The target was a BLUF domain-containing protein from Oceanospirillaceae.

Target sequence: MSEHLKQFAYISHELLDFQEEDLRELLLQSRKKNKDMGLTGLLLFDKPVFMQVLEGPAASIDQIIADIRADKRHYSMDIIYSNDDLQDREFANWRMGCRILGNRTRNDYSQLDSRIRRLLSVGRPNGQLAHQILMEFHGMKDAFLDL

Starting minibinder: MLNLSREEWQRVAEDIARKIYGADNVRSVEVRAVLEEPDATRVGVRVYLRTRPRARIVVLDVDKRTGRVIADAYDNGNKPRVLVETLQ

Folding the sequences together gives this model.
């Protein structure tokens, strides 16, 4: 019996000059909420821009979109792609992976970071390209913050 | 239309922070952002408390015509505590 899944990605701008410790606290809270709601996904931060992909049960996705729009710690939320009939999860291993672009890691991700920065350099990023780049990150465990 | 200076926003943020957390508990307050929107000003505030090591985030959403302030305090999760005031 298949679960009806949705996926979406959005960008937004931080309000408050987030530091790494702020993002770690956000990540802890988001992982708890995502577990409770059955959500998986990735969060990328290229200061001052957030980009996030989330996937999970349709009702949970509808609710989390409303929650994100109501959160005043960021602004200019723009959904850049969505799939209302996702067949299988694409980020299932990630309760929430979080990467701060440019953070030093064991492997070099500078070229992938540069692709994201170019994507985000326009007013409204291309959603298909954003999805492609996010899929390249999903298997790169050491690119993300370790809690 | 309400048009406050950065120094005036600092005083508003301090007053609101003291109401939310108690005057004796507020060590210092930083206004980190003032975002002007057509009908409102949004003010991002860090509040340093005597009882906690990490700053608390408060966001003020201020109606430019009425001076009504909705202050959202993000303490321990994504659902904020809310205080409503009107500026004089």
């Amino acid at each position: 019996m298949s679960e009806h899944l949705k996926q979406f990605a959005y960008i937004s701008h931080e309000l408050l000059d987030f530091q790494e410790e702020d993002l770690r606290e956000l990540l802890l809270q988001s992982r708890k909420k995502n577990k409770d709601m059955g959500l998986t996904g990735l969060l990328l931060f290229d200061k001052p821009v957030f980009m996030q992909v989330l996937e999970g049960p349709a009702a949970s996705i509808d609710q989390i979109i409303a929650d994100i729009r109501a959160d005043k710690r960021h602004y200019s939320m723009d959904i850049i792609y969505s799939n209302d009939d996702l067949q299988d999860r694409e980020f299932a291993n990630w309760r929430m992976g979080c990467r701060i672009l440019g953070n030093r890691t064991r492997n070099d991700y500078s070229q992938l970071d540069s692709r994201i920065r170019r994507l985000l350099s326009v007013g409204r990023p291309n959603g298909q390209l954003a999805h492609q780049i996010l899929m390249e990150f999903h298997g790169m465990k050491d690119a993300f913050l370790d809690l | 239309m309400l048009n406050l200076s950065r120094e005036e926003w600092q005083r508003v943020a301090e007053d609101i922070a003291r109401k939310i957390y108690g005057a004796d508990n507020v060590r210092s307050v930083e206004v980190r952002a003032v975002l002007e929107e057509p009908d409102a000003t949004r003010v991002g505030v860090r509040v340093y408390l005597r009882t906690r090591p990490r700053a608390r985030i408060v966001v003020l959403d201020v109606d430019k015509r009425t001076g009504r302030v909705i202050a959202d305090a993000y303490d321990n999760g994504n659902k904020p505590r809310v205080l409503v005031e009107t500026l004089q």

All structures and outcomes here were predicted by computer, and none was measured.

## Mutant 1

Ala33Leu with Asn78Lys came out far behind the starting design in the prediction. In the binder's first strand, Leu33 lay against target Leu15 as alanine had. Loop residue 78 lost its hydrogen bond to target Arg73, whose positive charge may not suit a neighboring lysine.

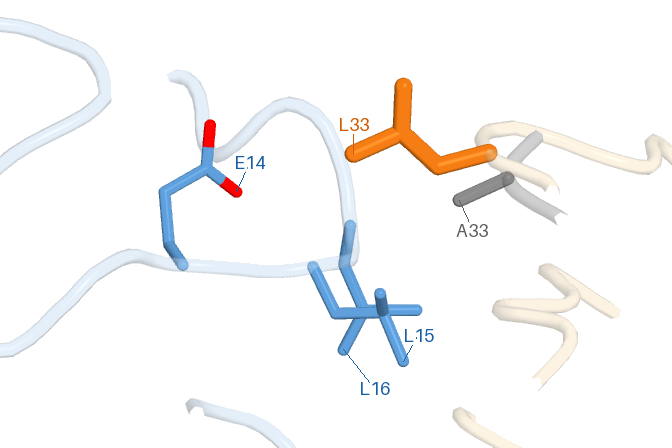
Ala33Leu near target Leu15, with the old side chain gray, the new one orange and target residues blue. Each close-up shows one of several predicted models, with close polar atoms joined by dashes; a bond that most other predictions lack is treated as absent in the text.

## Mutant 2

Leu35Tyr and Arg56Thr were expected to hurt. In the first strand, the larger Tyr35 kept contact with target Leu15 but not Tyr75. In the third, the short, neutral Thr56 could not replace arginine's salt bridge to target Glu25.

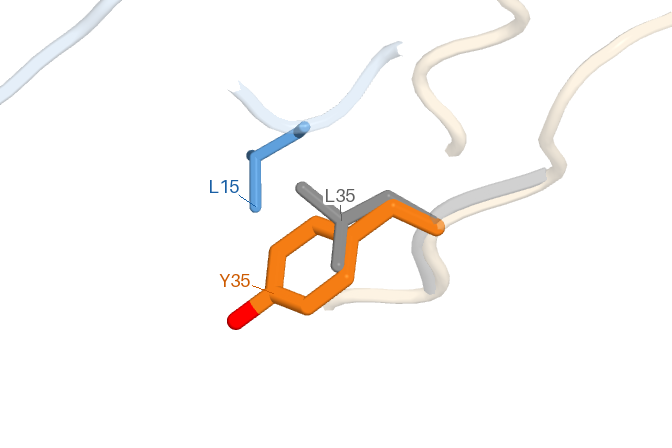
Leu35Tyr beside target Leu15, with the old binder laid onto the new pose.

## Mutant 3

Ala33Gln plus Tyr74Phe was predicted to bind far worse. Gln33 still touched target Leu15. The binder's loop residue 74 stayed against target Arg73 but, lacking its hydroxyl, lost the hydrogen bond to the Lys72 backbone. Either change could have been responsible.

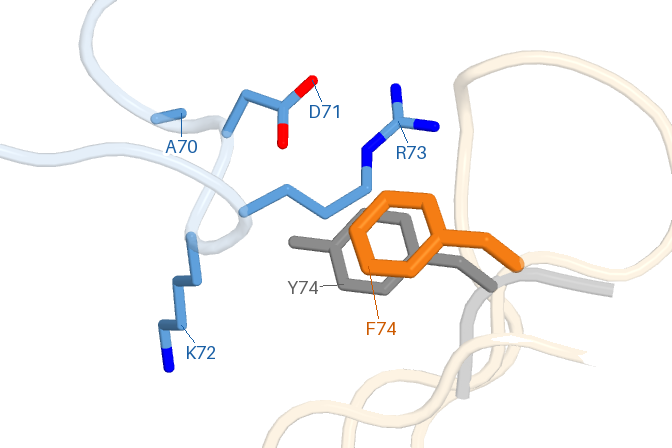
Tyr74Phe near target Lys72 and Arg73.

## Mutant 4

Ala33Gly and Ile57Leu were predicted to stabilize the complex, and this mutant became the parent. Gly33 traded side-chain contact with target Leu15 for a backbone-to-backbone hydrogen bond, perhaps because removing the methyl let the chains approach. In the third strand, Leu57 kept target Leu16 and exchanged Arg73 for Phe18 and Asp22, suggesting a better hydrophobic fit.

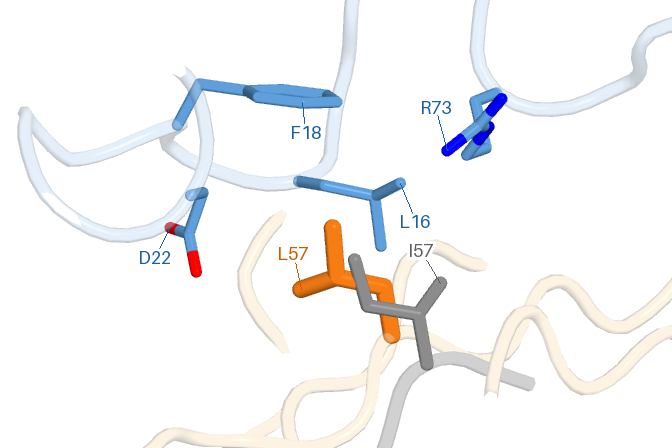
Ile57Leu among target Leu16, Phe18, Asp22 and Arg73.

## Mutant 5

The prediction put Ala55Ile with Val58Ser far behind the parent. Both binder positions only grazed the target, before and after, yet Gly33 and Arg46 lost their hydrogen bonds to the target backbone. The effect may have been indirect, since serine supports a strand less well than valine.

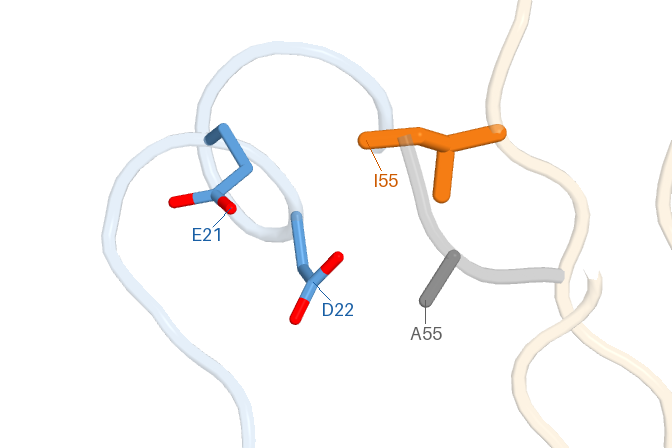
Ala55Ile near target Glu21 and Asp22.

## Mutant 6

Arg46Glu and Arg54Pro were predicted to destabilize the complex severely, leaving no reliable binding mode. Both arginines had formed salt bridges with target Asp22, and Arg46, in the second strand, had also hydrogen-bonded to the backbone of target Leu16 and Asp17. Neither replacement could supply those interactions, and glutamate added negative charge facing an acidic patch.

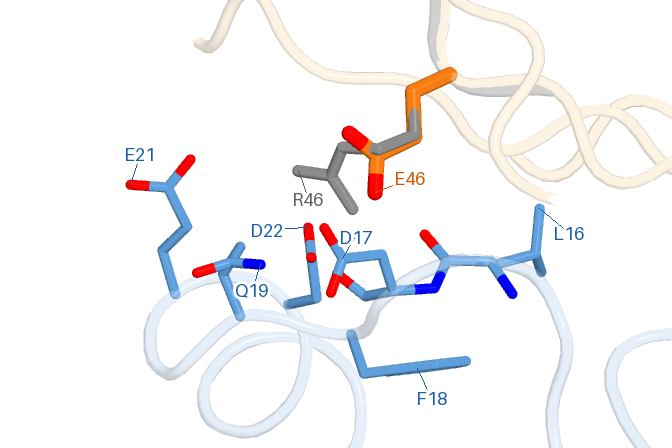
Arg46Glu near target Leu16, Asp17 and Asp22, with the mutant laid onto the parent's pose.

## Mutant 7

Leu57Val with Asp61Tyr was expected to hurt badly. The shorter Val57 touched target Leu16 and Arg73, as the original isoleucine had, but no longer reached Phe18 or Asp22. Further along the third strand, the uncharged Tyr61 gave up the salt bridge to target Lys72 and found no lasting partner.

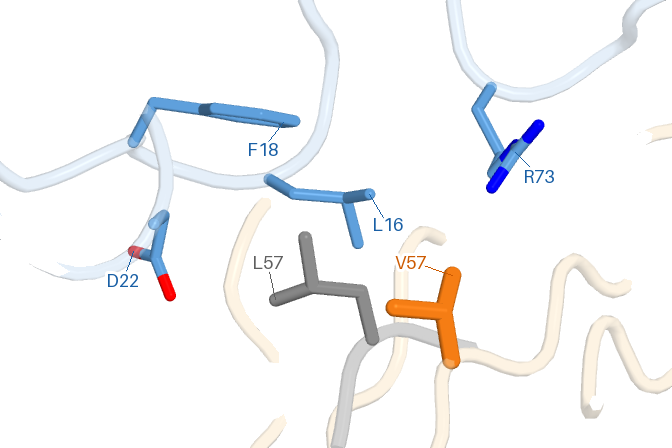
Leu57Val among target Leu16, Phe18, Asp22 and Arg73.

## Mutant 8

With Gly33Leu and Ala55Leu, the binder was predicted to bind much worse. Leu33 put a side chain against target Leu15 in place of the backbone hydrogen bond, possibly holding the chains apart. Leu55 remained peripheral, while its neighbor Arg54 stopped lying against target Glu21 and Glu25.

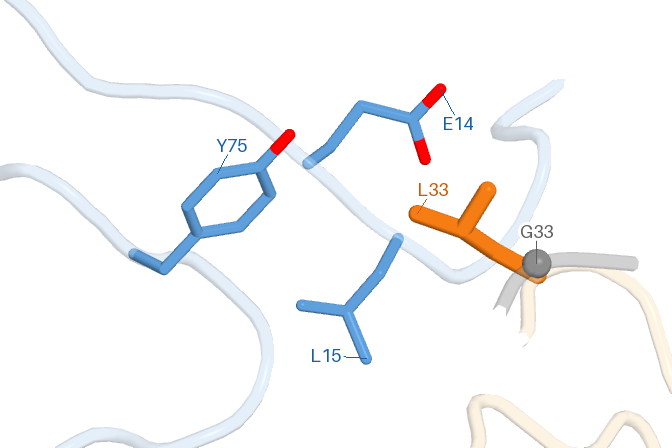
Gly33Leu near target Leu15 and Tyr75.

## Mutant 9

Arg54His and Asp61Glu came out about level with the parent in the prediction and were not kept. In its loop, His54 retained only the contact with target Glu21, but binder Arg56 regained its salt bridge to Glu25, perhaps compensating. Glu61 preserved both the negative charge and the bridge to target Lys72.

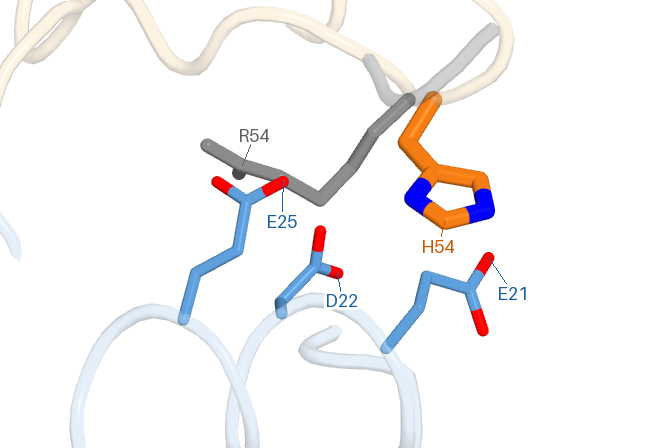
Arg54His near target Glu21, Asp22 and Glu25.

## Mutant 10

Val43Ala plus Val59Asp fell far behind in the prediction, with no dependable placement on the target. Binder Val43 had hardly touched it, whereas Val59, in the third strand, had rested against target Leu16, Lys72 and Arg73. Burying a charge beside that leucine was probably costly, though Ala43 may also have weakened the fold.

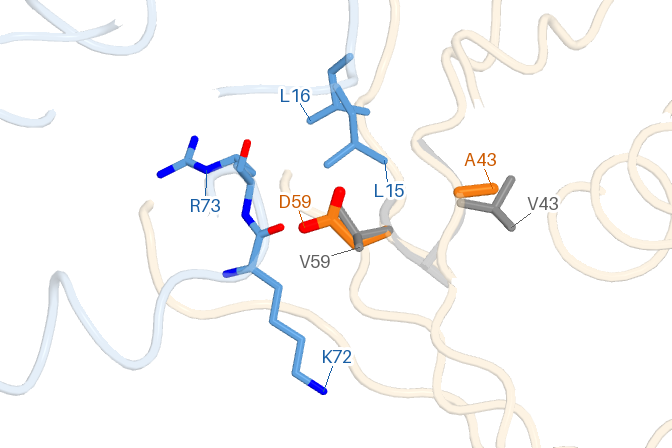
Val59Asp and Val43Ala near target Leu15, Leu16, Lys72 and Arg73, with the mutant laid onto the parent's pose.

## Mutant 11

Arg46Trp and Arg54Leu were predicted to destabilize the complex greatly, and the model could not place the binder with confidence. Both changes removed a positive partner of target Asp22, suggesting that hydrophobic bulk was a poor substitute for charge on this acidic surface.

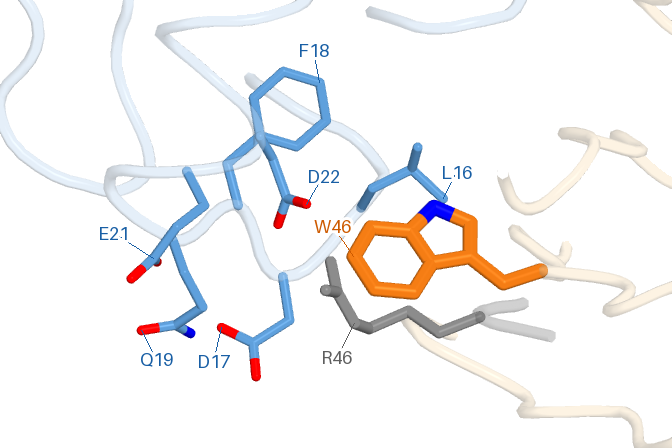
Arg46Trp near target Leu16, Asp17 and Asp22.

## Mutant 12

Leu35Tyr, this time with Arg46Asn, was predicted to bind far worse, again without a trustworthy pose. Binder Leu35 had rested on target Tyr75. Asparagine can donate hydrogen bonds, but probably lacked the reach and charge with which Arg46 had engaged the target's Leu16 and Asp17 backbone and Asp22.

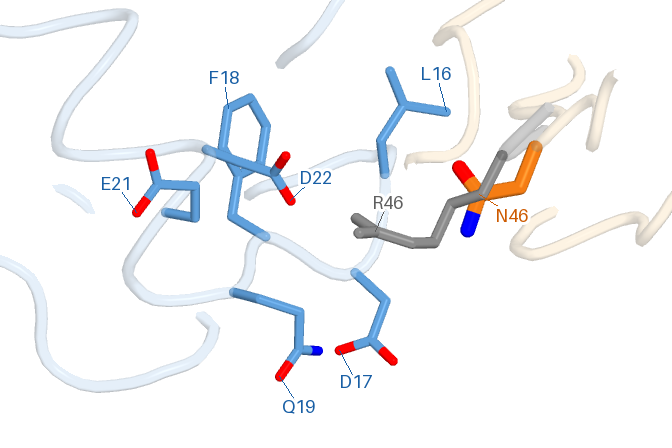
Arg46Asn near target Leu16, Asp17 and Asp22.

## Mutant 13

Val45Ala with Arg54His was expected to make little difference, and the parent stayed. Binder residue 45, in the second strand, only brushed target Leu16 either way. His54 again touched just target Glu21 as Arg56 picked up Glu25. As in mutant 9, Gly33's hydrogen bond disappeared without a net penalty, so that bond seemed not to be essential.

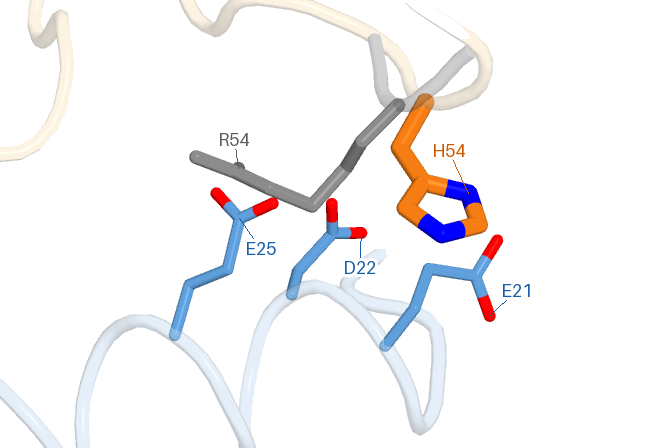
Arg54His beside target Glu21, Asp22 and Glu25.

## Mutant 14

Arg42Lys and Gly44His, both in the second strand, were expected to hurt severely, and no convincing pose emerged. Arg42 had contacted target Leu15 and Lys72 and hydrogen-bonded to the His74 backbone, which lysine might not reproduce. Gly44 had sat just off target Leu15 and Leu16, where a ring may not have fitted.

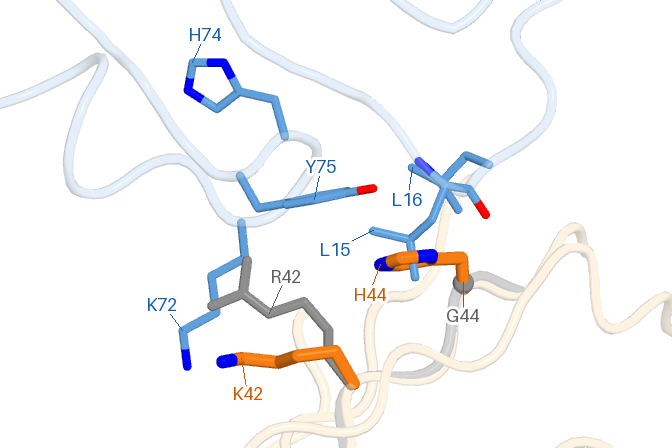
Gly44His and Arg42Lys near target Leu15, Leu16, Lys72 and His74, with the mutant laid onto the parent's pose.

## Mutant 15

Arg32Lys with Asn78Phe came out ahead in the prediction and became the new parent. In the first strand, Lys32 kept arginine's contacts with target Leu16 and Asp17, including the salt bridge. Phe78 gave up the hydrogen bond to target Arg73 and settled against Leu26, Gln29, Ser30 and Lys33 on a target helix. That added packing was the likelier source of the gain, although neither change was tested alone.

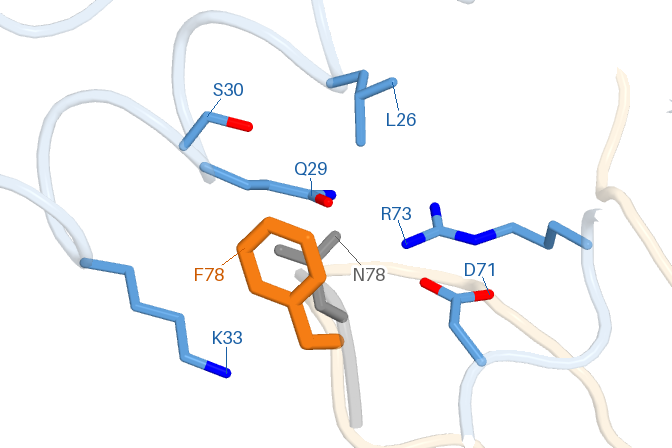
Asn78Phe near target Leu26, Gln29, Ser30, Lys33 and Arg73.

## Mutant 16

Val58Asp and Phe78Tyr were predicted to bind much worse than the new parent. Tyr78 had no steady contact with the target helix, perhaps because its hydroxyl could not be accommodated. Asp58 remained marginal to the interface but may have disturbed the third strand, where neighboring Val59 lost contact with target Leu16.

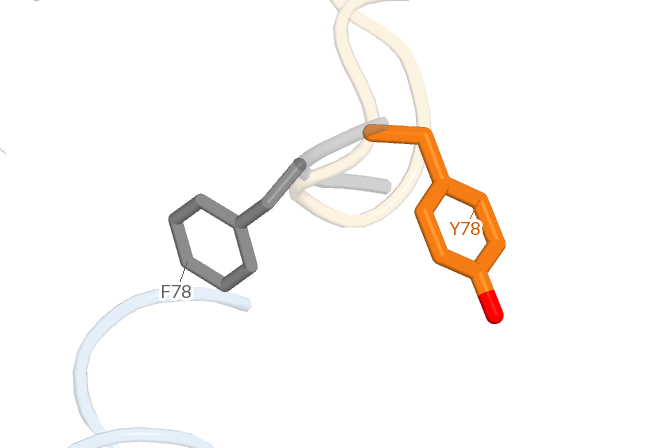
Phe78Tyr, with the old binder laid onto the new pose and no target residue close enough to draw.

## Mutant 17

Arg46Glu paired with Leu57Met came out far behind in the prediction. Met57 retained leucine's contacts and added target Arg73. Glu46 lost arginine's hydrogen bonds and salt bridge and sat close to the like-charged target Asp22, making it the more probable cause.

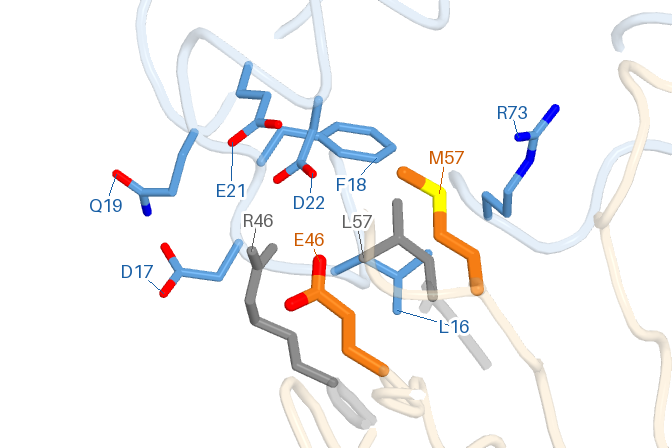
Leu57Met and Arg46Glu near target Leu16, Phe18, Asp22 and Arg73.

## Mutant 18

Gly33Tyr and Arg42Gln were predicted to destabilize the complex sharply. Tyr33 lost the backbone bond to target Leu15 and leaned on Tyr75, while Gln42 left Leu15 and only skimmed Lys72. The binder shifted, possibly to make room for the ring, and its Lys32 parted from target Leu16 and Asp17.

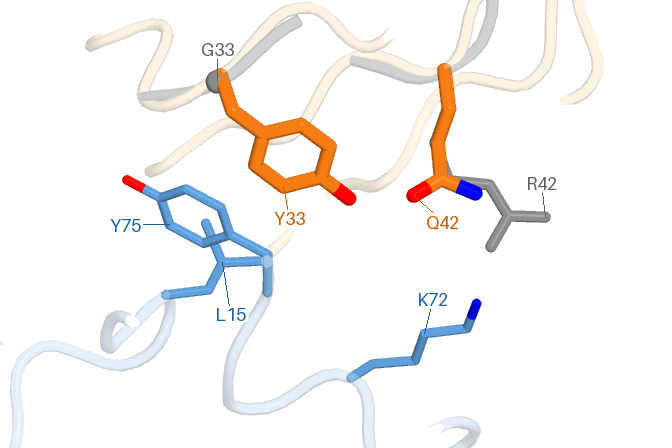
Arg42Gln and Gly33Tyr near target Leu15, Lys72 and Tyr75, with the old binder laid onto the new pose.

## What the predictions favor

The best design was mutant 15, carrying Arg32Lys, Ala33Gly, Ile57Leu and Asn78Phe. It had a confidently modelled interface and was predicted to bind far better than the start.

Final sequence: MLNLSREEWQRVAEDIARKIYGADNVRSVEVKGVLEEPDATRVGVRVYLRTRPRARLVVLDVDKRTGRVIADAYDNGFKPRVLVETLQ

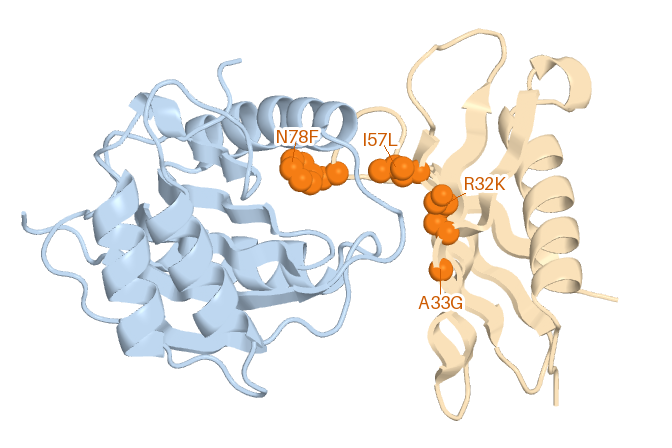
The final complex, with the target pale blue, the binder pale orange and the changed side chains as orange spheres.

Since changes came in pairs, each position's role is an inference. The predictions favored hydrophobic packing on the target's Leu15 to Phe18 loop, especially from binder Leu57 and Val59, with Arg42 against Leu15 and Gly33 allowing close backbone approach. Binder Leu35 covered target Tyr75, and Phe78 extended the interface to the helix around Leu26.

Around that core, they favored complementary charge: binder Arg46 for target Asp22 and the nearby backbone, lysine or arginine at 32 for target Asp17, and acidic residues at 61 and 72 for target Lys72, whose backbone also accepted a hydrogen bond from binder Tyr74. Position 54 tolerated histidine as well as arginine.

The predictions argued against replacing Arg46, adding bulk at 33, 44 or 55, placing polar residues at 58 or 59, and using tyrosine at 35 or 78.